How do you grip a protein surface where greasy rings, charged side chains and exposed backbone sit side by side? This site, on a helix-turn-helix protein from Pseudonocardia, spreads prolines, a tryptophan and charges of both signs across helices and loops. A binder has to fit those shapes while compensating any polar group it cuts off from water.

The target's sequence is: MARERQKDLYGTSLRSLVHGLAEDYGISQARLARVLGISPAMLCQLVSGERIKIGDPVASARLMILDQRRALVRCLDDRRIEEILDEVARIHDPWPRGGRTGSMAIGDLREIAGAEQLEEAAVKLDDDFPRLADFLRRVARDRSA

The starting design, a 63-residue minibinder, is: MTADELLEIYLAAAQFLGGITKSEKEKLRKFFEENYGEKEMTHEEFRKIYVEAYDKIYDEENQ

Structure prediction before any mutation:
Amino acid sequence: MARERQKDLYGTSLRSLVHGLAEDYGISQARLARVLGISPAMLCQLVSGERIKIGDPVASARLMILDQRRALVRCLDDRRIEEILDEVARIHDPWPRGGRTGSMAIGDLREIAGAEQLEEAAVKLDDDFPRLADFLRRVARDRSA
Amino acid sequence: MTADELLEIYLAAAQFLGGITKSEKEKLRKFFEENYGEKEMTHEEFRKIYVEAYDKIYDEENQ
């Protein structure tokens, strides 16, 4: 029951999402709670299903950004992952970047690099990071209004 | 910004990000109208009040 309500809200249960984020970012659940700006007890209740949803829109925005960047951080070293975590923890805006027409991950990359730069980066990454290369190509070719 | 302006931003974000219910929105609007109205406040002051009020409403509706 809690898992199905959370799947409707977040795309998956918060247990699965929180465990996956902690694994991908290489941090504890307690650290993830601090990055989101909620107490570890509250995050525990969300993971257990005792609480269905996050009430703080800033925390929800941070969660969404972290989820959207999972593929990217799997290819980053610890220093760059820490920079992302610090950046997310400083978000005060309840409204996520990227607007209504695109993924937050796609929006972030397009702010950094144009389509030709992304294609060039993908070529350099093919041998060692084929999934990242494919993702960059997808971002470079995804035209949205 | 005034409390009522900040509330509408937060309710819009909550609808988009967290699926806030009609009942929760109505109770939050009533709470802020009765206690703060158009009072000027910082975003940080508002966020604390909003989260505390939301958590109380959530707990009451799920008890």

Every structure and binding outcome here is a computer prediction rather than a measurement. All swaps are in the binder, and each design is built on and compared with the parent sequence, meaning the best one so far.

What happens with asparagine in place of Leu17 and methionine in place of Arg47? Predicted binding is much weaker. In the parent, Leu17 on the first helix rests against the target's Ser60, Ala61, Met64 and Pro96, while Arg47 on the third forms a salt bridge with target Asp56. A small polar amide may suit leucine's largely greasy patch poorly, but the new design has no reliable bound structure to check.

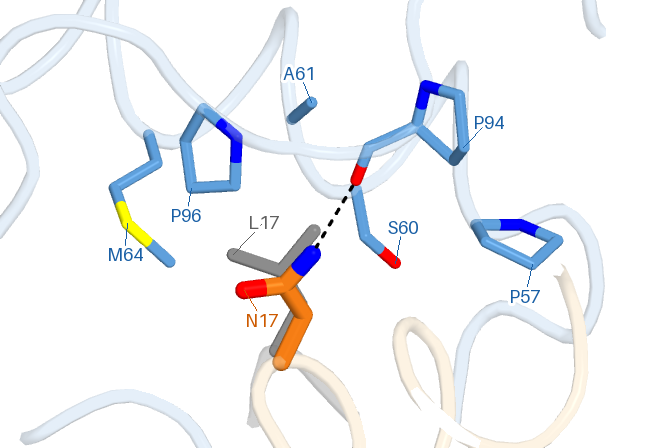
Asparagine (orange) in place of Leu17 (gray), with target residues including Ser60, Ala61, Met64 and Pro96 in blue. These views use one predicted model apiece and draw its polar contacts as dashes; the description keeps to bonds found in a majority of the models.

How about glycine in place of Ala13, lysine in place of Tyr58 and proline in place of Asp59? These are expected to hurt badly, and the binder's placement becomes uncertain. Ala13 normally touches target Pro94 and Trp95, while Tyr58 and Asp59 both engage target Arg51. Glycine and proline can destabilize helices, and lysine could repel the arginine, so all three are suspects.

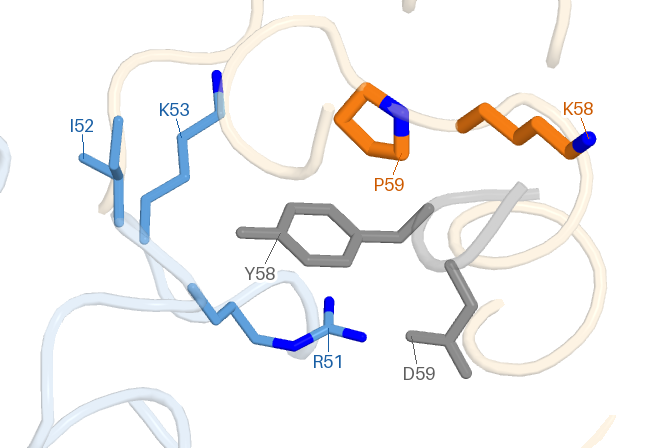
Lysine in place of Tyr58 and proline in place of Asp59, with target Arg51, Ile52 and Lys53.

What comes of lysine in place of Glu24, tryptophan in place of Tyr50 and threonine in place of Tyr58? The prediction is far weaker binding, with no dependable pose. The parent's Glu24 pairs with target Lys53, Tyr50 leans on target Pro57, and Tyr58 hydrogen-bonds to the backbone of target Ile52. Reversing a charge or shortening Tyr58 could be costly, though the effects cannot be separated.

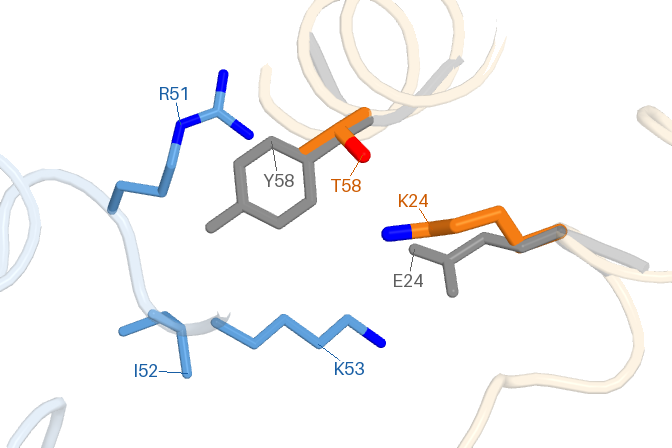
Threonine in place of Tyr58 and lysine in place of Glu24, overlaid on the parent's pose beside target Arg51, Ile52 and Lys53.

What about tryptophan in place of Gly18 and glutamine in place of Asp59? Predicted binding is weaker. Gly18, in a loop, only grazes target Leu9 and Lys53, and Asp59 forms a salt bridge with target Arg51. The new contacts are unresolved, but a bulky ring might strain the loop, and neutral glutamine cannot keep the charge pair.

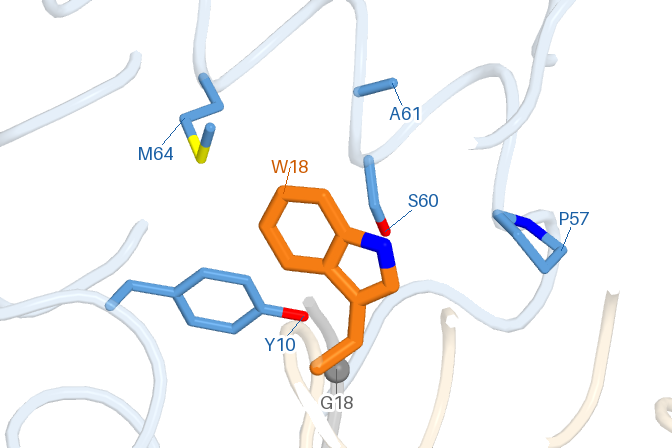
Tryptophan in place of Gly18, overlaid on the parent's pose with the target's Tyr10, Pro57, Ser60, Ala61 and Met64.

How does the binder fare with glutamine in place of Ala12 and isoleucine in place of Asp55? It is predicted to bind far more weakly, in no clear orientation. Ala12 lies against target Trp95 in the parent, and Asp55 gives target Arg51 a second acidic partner. Putting a hydrocarbon beside that charge is one plausible cause.

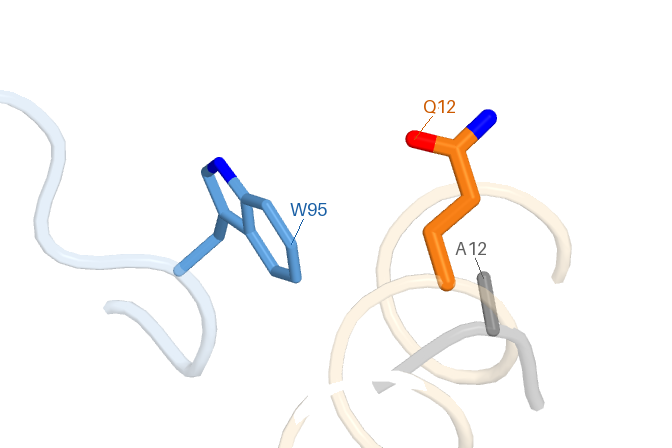
Glutamine in place of Ala12, with target Trp95.

What follows from valine in place of Ala12, methionine in place of His43 and lysine in place of Val51? Together they are expected to hurt. The original side chains respectively meet the target's Trp95, brush its His92 and Pro94, and press against its Asp56. Lysine beside an aspartate sounds attractive, but without a trustworthy new pose, the contacts leave this loss unexplained.

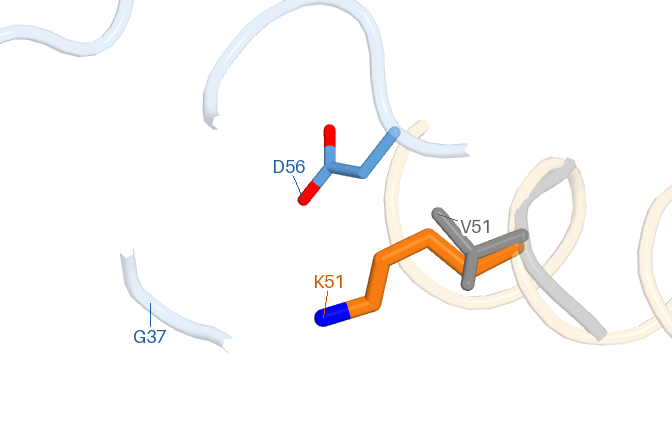
Lysine in place of Val51, superimposed on the parent's pose near target Gly37 and Asp56.

What if the binder has methionine in place of Tyr10, tryptophan in place of Gly18 and tyrosine in place of Asp55? Predicted binding weakens sharply, and no convincing complex emerges. The design gives up both an aromatic ring against target Pro57 and Pro94 and a salt bridge to target Arg51, while enlarging the loop glycine. Any of these might contribute.

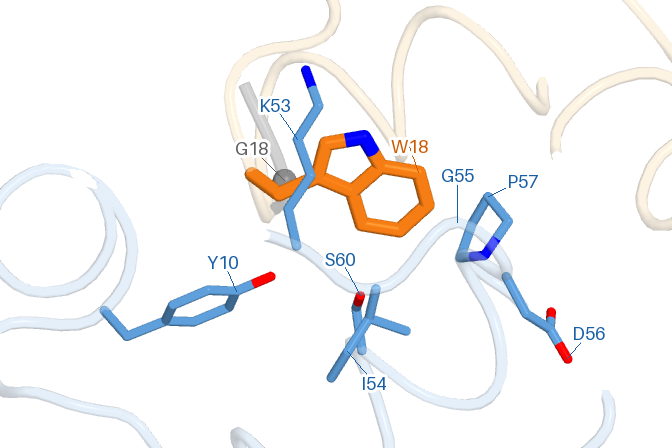
Tryptophan in place of Gly18, laid onto the parent's pose with target residues including Lys53, Gly55, Asp56 and Pro57.

How do isoleucine in place of Ala13, phenylalanine in place of Tyr50 and serine in place of Val51 work out? They are expected to hurt a great deal. Isoleucine may crowd alanine's spot against target Pro94 and Trp95. The other swaps remove a hydroxyl near target Pro57 and shrink the side chain against target Asp56. With the new arrangement uncertain, the cause stays open.

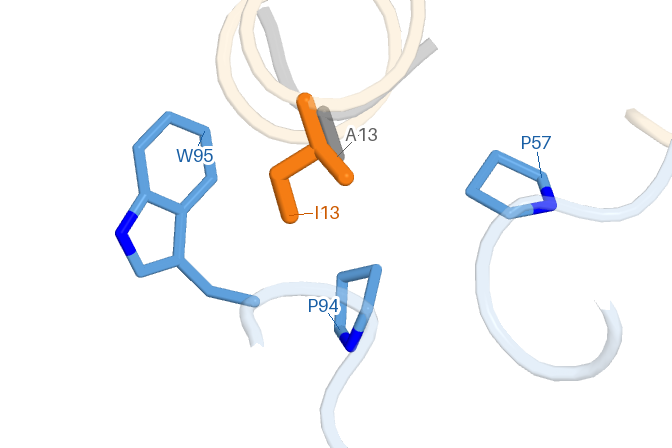
Isoleucine in place of Ala13, overlaid on the parent's pose with target Pro57, Pro94 and Trp95.

What is the effect of asparagine in place of Tyr10 and glutamate in place of Arg47? Predicted binding is essentially unchanged, so the starting design remains the parent. Asn10 still reaches target Pro57 and Pro94. Arg47 pairs with target Asp56 but sits near the target's positive Arg62; Glu47 reverses that bargain, pairing with Arg62 while facing Asp56, and adds a hydrogen bond to target His92. Elsewhere, the binder's Ile9 and His43 gain contacts and its Leu17 loses some, so gains and losses may cancel.

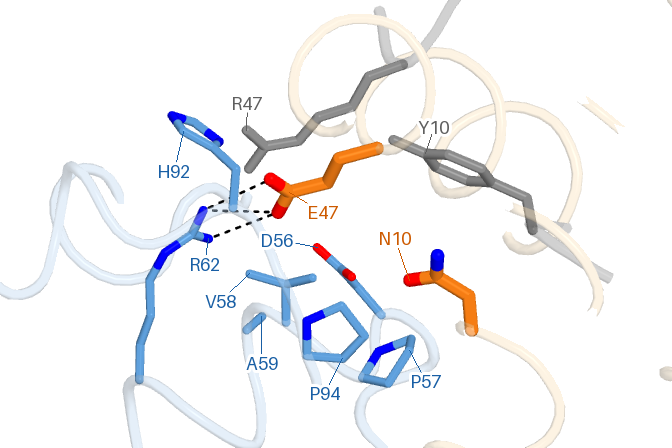
Glutamate in place of Arg47 and asparagine in place of Tyr10, with target residues including Asp56, Pro57, Arg62, His92 and Pro94.

What does tryptophan in place of both Tyr10 and Tyr50 do? Predicted binding is stronger, and this becomes the parent sequence. Trp10 keeps target Pro57 and Pro94 and extends to Val58. Trp50 stays on Pro57 and adds a hydrogen bond to the backbone of target Gly55. The binder's Ile9 and Arg47 also gain hydrogen bonds. Broad aromatic faces pack well against proline rings, which may explain the gain, though the credit belongs to the pair.

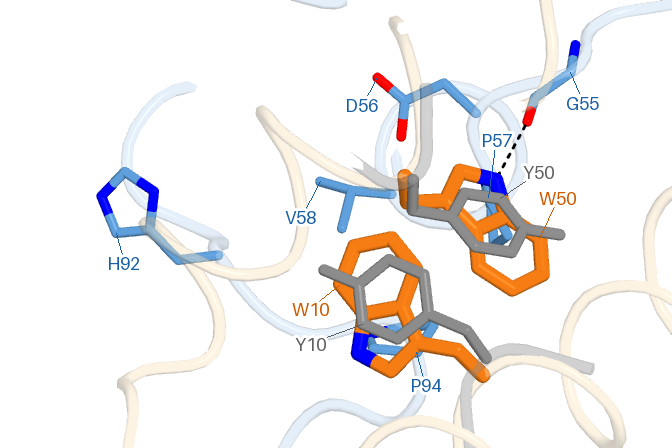
Tryptophan in place of Tyr10 and Tyr50, with target residues including Gly55, Pro57, Val58 and Pro94.

And isoleucine in place of Trp50? This single swap is expected to hurt severely, leaving no well-defined complex. Isoleucine is hydrophobic too, but has neither a flat face for target Pro57 nor a side-chain NH for the backbone of target Gly55. Greasiness alone seems insufficient here.

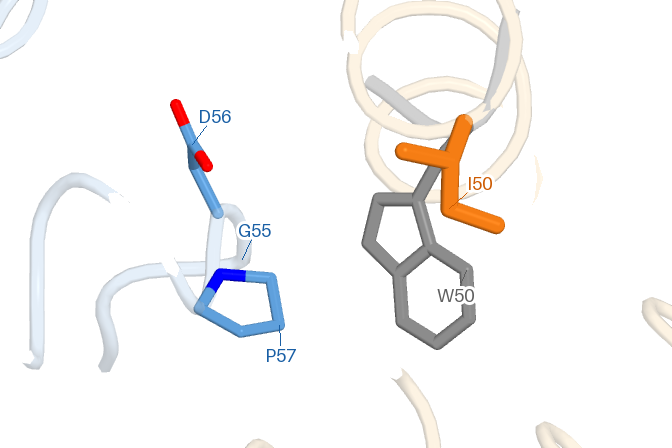
Isoleucine in place of Trp50, superimposed on the parent's pose with target Gly55, Asp56 and Pro57.

What changes with tyrosine in place of Leu17? The swap is expected to help, and it carries forward. Tyrosine retains leucine's contacts with target Ser60, Ala61 and Met64, adds Pro57, and hydrogen-bonds to the backbone of target Pro94. A nonpolar ring with a polar tip appears well matched to a greasy patch bordered by exposed backbone.

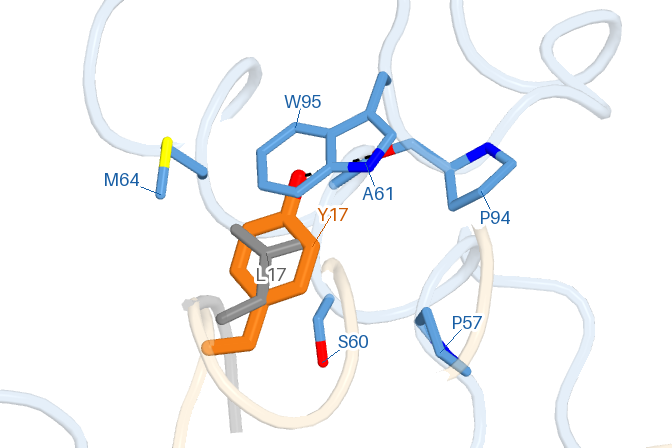
Tyrosine in place of Leu17, with target Pro57, Ser60, Ala61, Met64, Pro94 and Trp95.

Where do glutamate in place of Ala12, arginine in place of Lys27 and aspartate in place of Glu38 lead? To stronger predicted binding, and all three join the parent sequence. Ala12 by now only skims target Trp95, whereas the longer glutamate settles against it. Binder positions 27 and 38 make no lasting target contact before or after. Glu12 offers the visible explanation, but indirect effects from the others cannot be excluded.

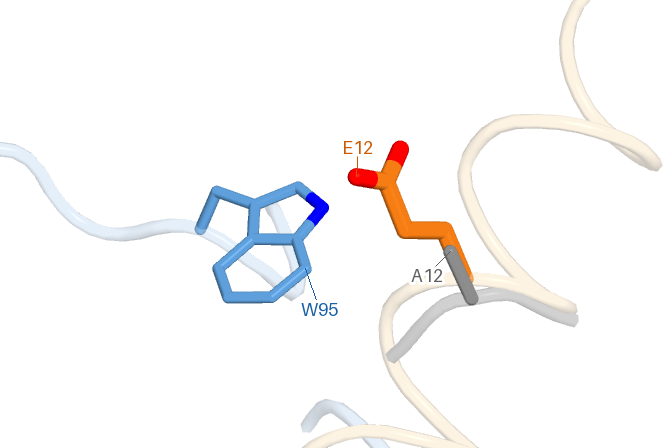
Glutamate in place of Ala12, beside target Trp95.

How does aspartate in place of Glu12 compare? Predicted binding holds about level, and the parent keeps glutamate. The shorter acid hardly reaches target Trp95, while the binder's Tyr17 picks up contact with that ring. Either this compensates, or close packing at position 12 matters little.

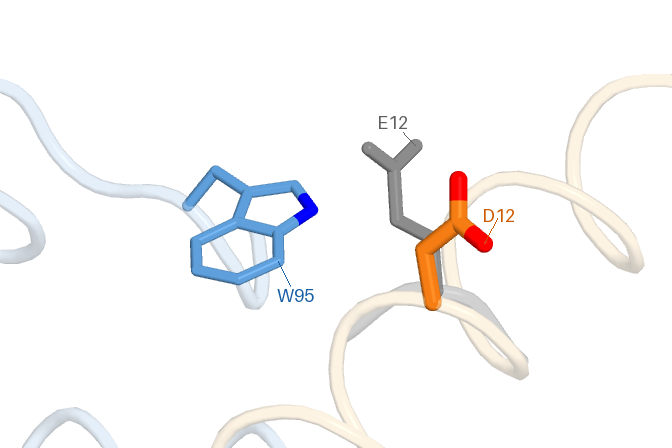
Aspartate in place of Glu12, beside target Trp95.

What about glycine in place of Ala13 on its own? Binding is predicted to be much weaker. Alanine's methyl group nestles against target Pro94 and Trp95, which glycine scarcely touches. The binder also loses Tyr17's hydrogen bond and His43's contact with target Asp93. One methyl may both fill a small space and steady the helix, keeping other contacts aligned.

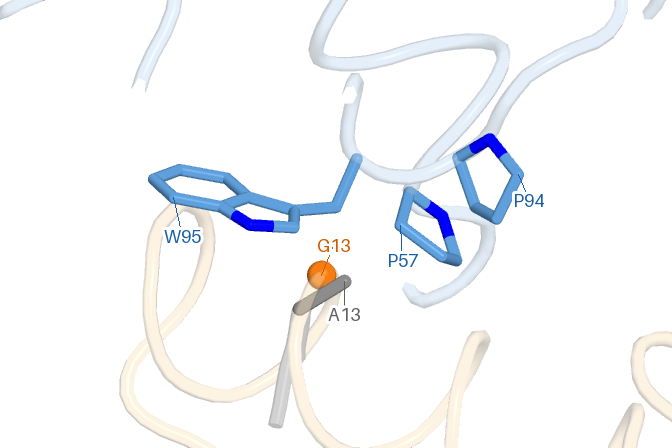
Glycine in place of Ala13, with target Pro57, Pro94 and Trp95.

What results from tryptophan in place of Tyr17 and asparagine in place of Arg47? The pair is expected to hurt greatly and is not kept. Trp17 covers the same patch as tyrosine but lacks its hydrogen bond to target Pro94. Asn47 trades the salt bridge with target Asp56 for a hydrogen bond and loses the bond to the backbone of target Leu36. These lost polar links may explain the drop, although neither swap is isolated.

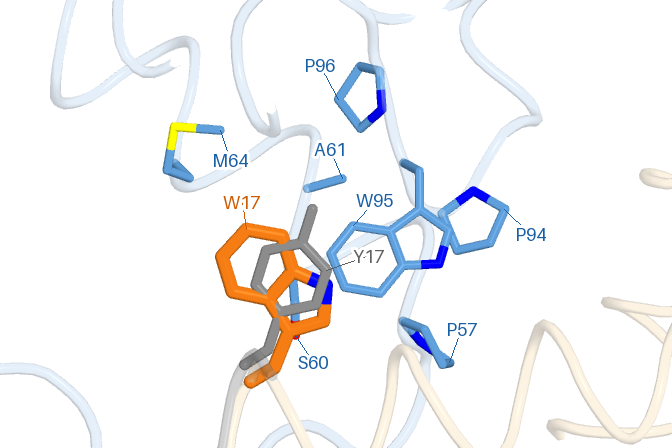
Tryptophan in place of Tyr17, with target residues including Pro57, Ser60, Ala61, Met64 and Pro94.

The best design overall carries Trp10, Glu12, Tyr17, Arg27, Asp38 and Trp50. Its predicted binding is far stronger than the starting design's, and its interface is modelled with confidence.

Its sequence is: MTADELLEIWLEAAQFYGGITKSEKERLRKFFEENYGDKEMTHEEFRKIWVEAYDKIYDEENQ

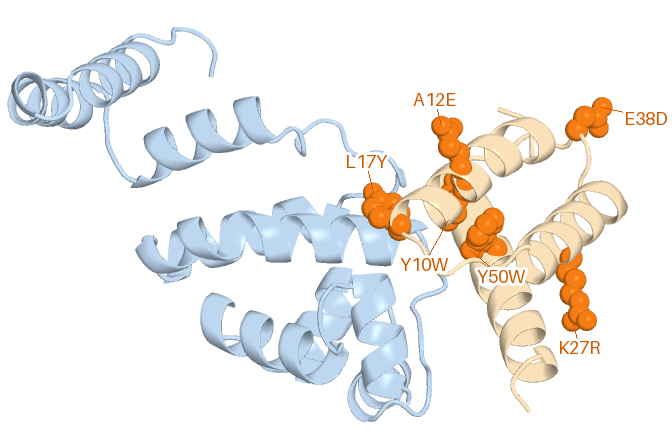
The whole final complex, with the target pale blue, the binder pale orange and side chains that differ from the start as orange spheres.

The predictions favor a binder that surrounds the target's Pro57 with aromatic rings: Trp10, Tyr17 and Trp50, the latter two also hydrogen-bonding to target backbone. Beside target Pro94 and Trp95 they favor a small alanine at binder position 13, with Phe16 against the tryptophan and either acid acceptable at position 12.

Around that core, the favored design matches charges, with Glu24 facing target Lys53 and Asp55 and Asp59 facing target Arg51, while Tyr58 lies against both basic residues. The evidence for these is looser, since they change only in combinations. Binder position 47 sits between opposite charges and may accept either sign. The clearest things to avoid are glycine at 13 and isoleucine at 50. More tentatively, the predictions discourage tryptophan at 18, removing the paired acids, and giving up Tyr17's hydrogen bond for a bigger ring.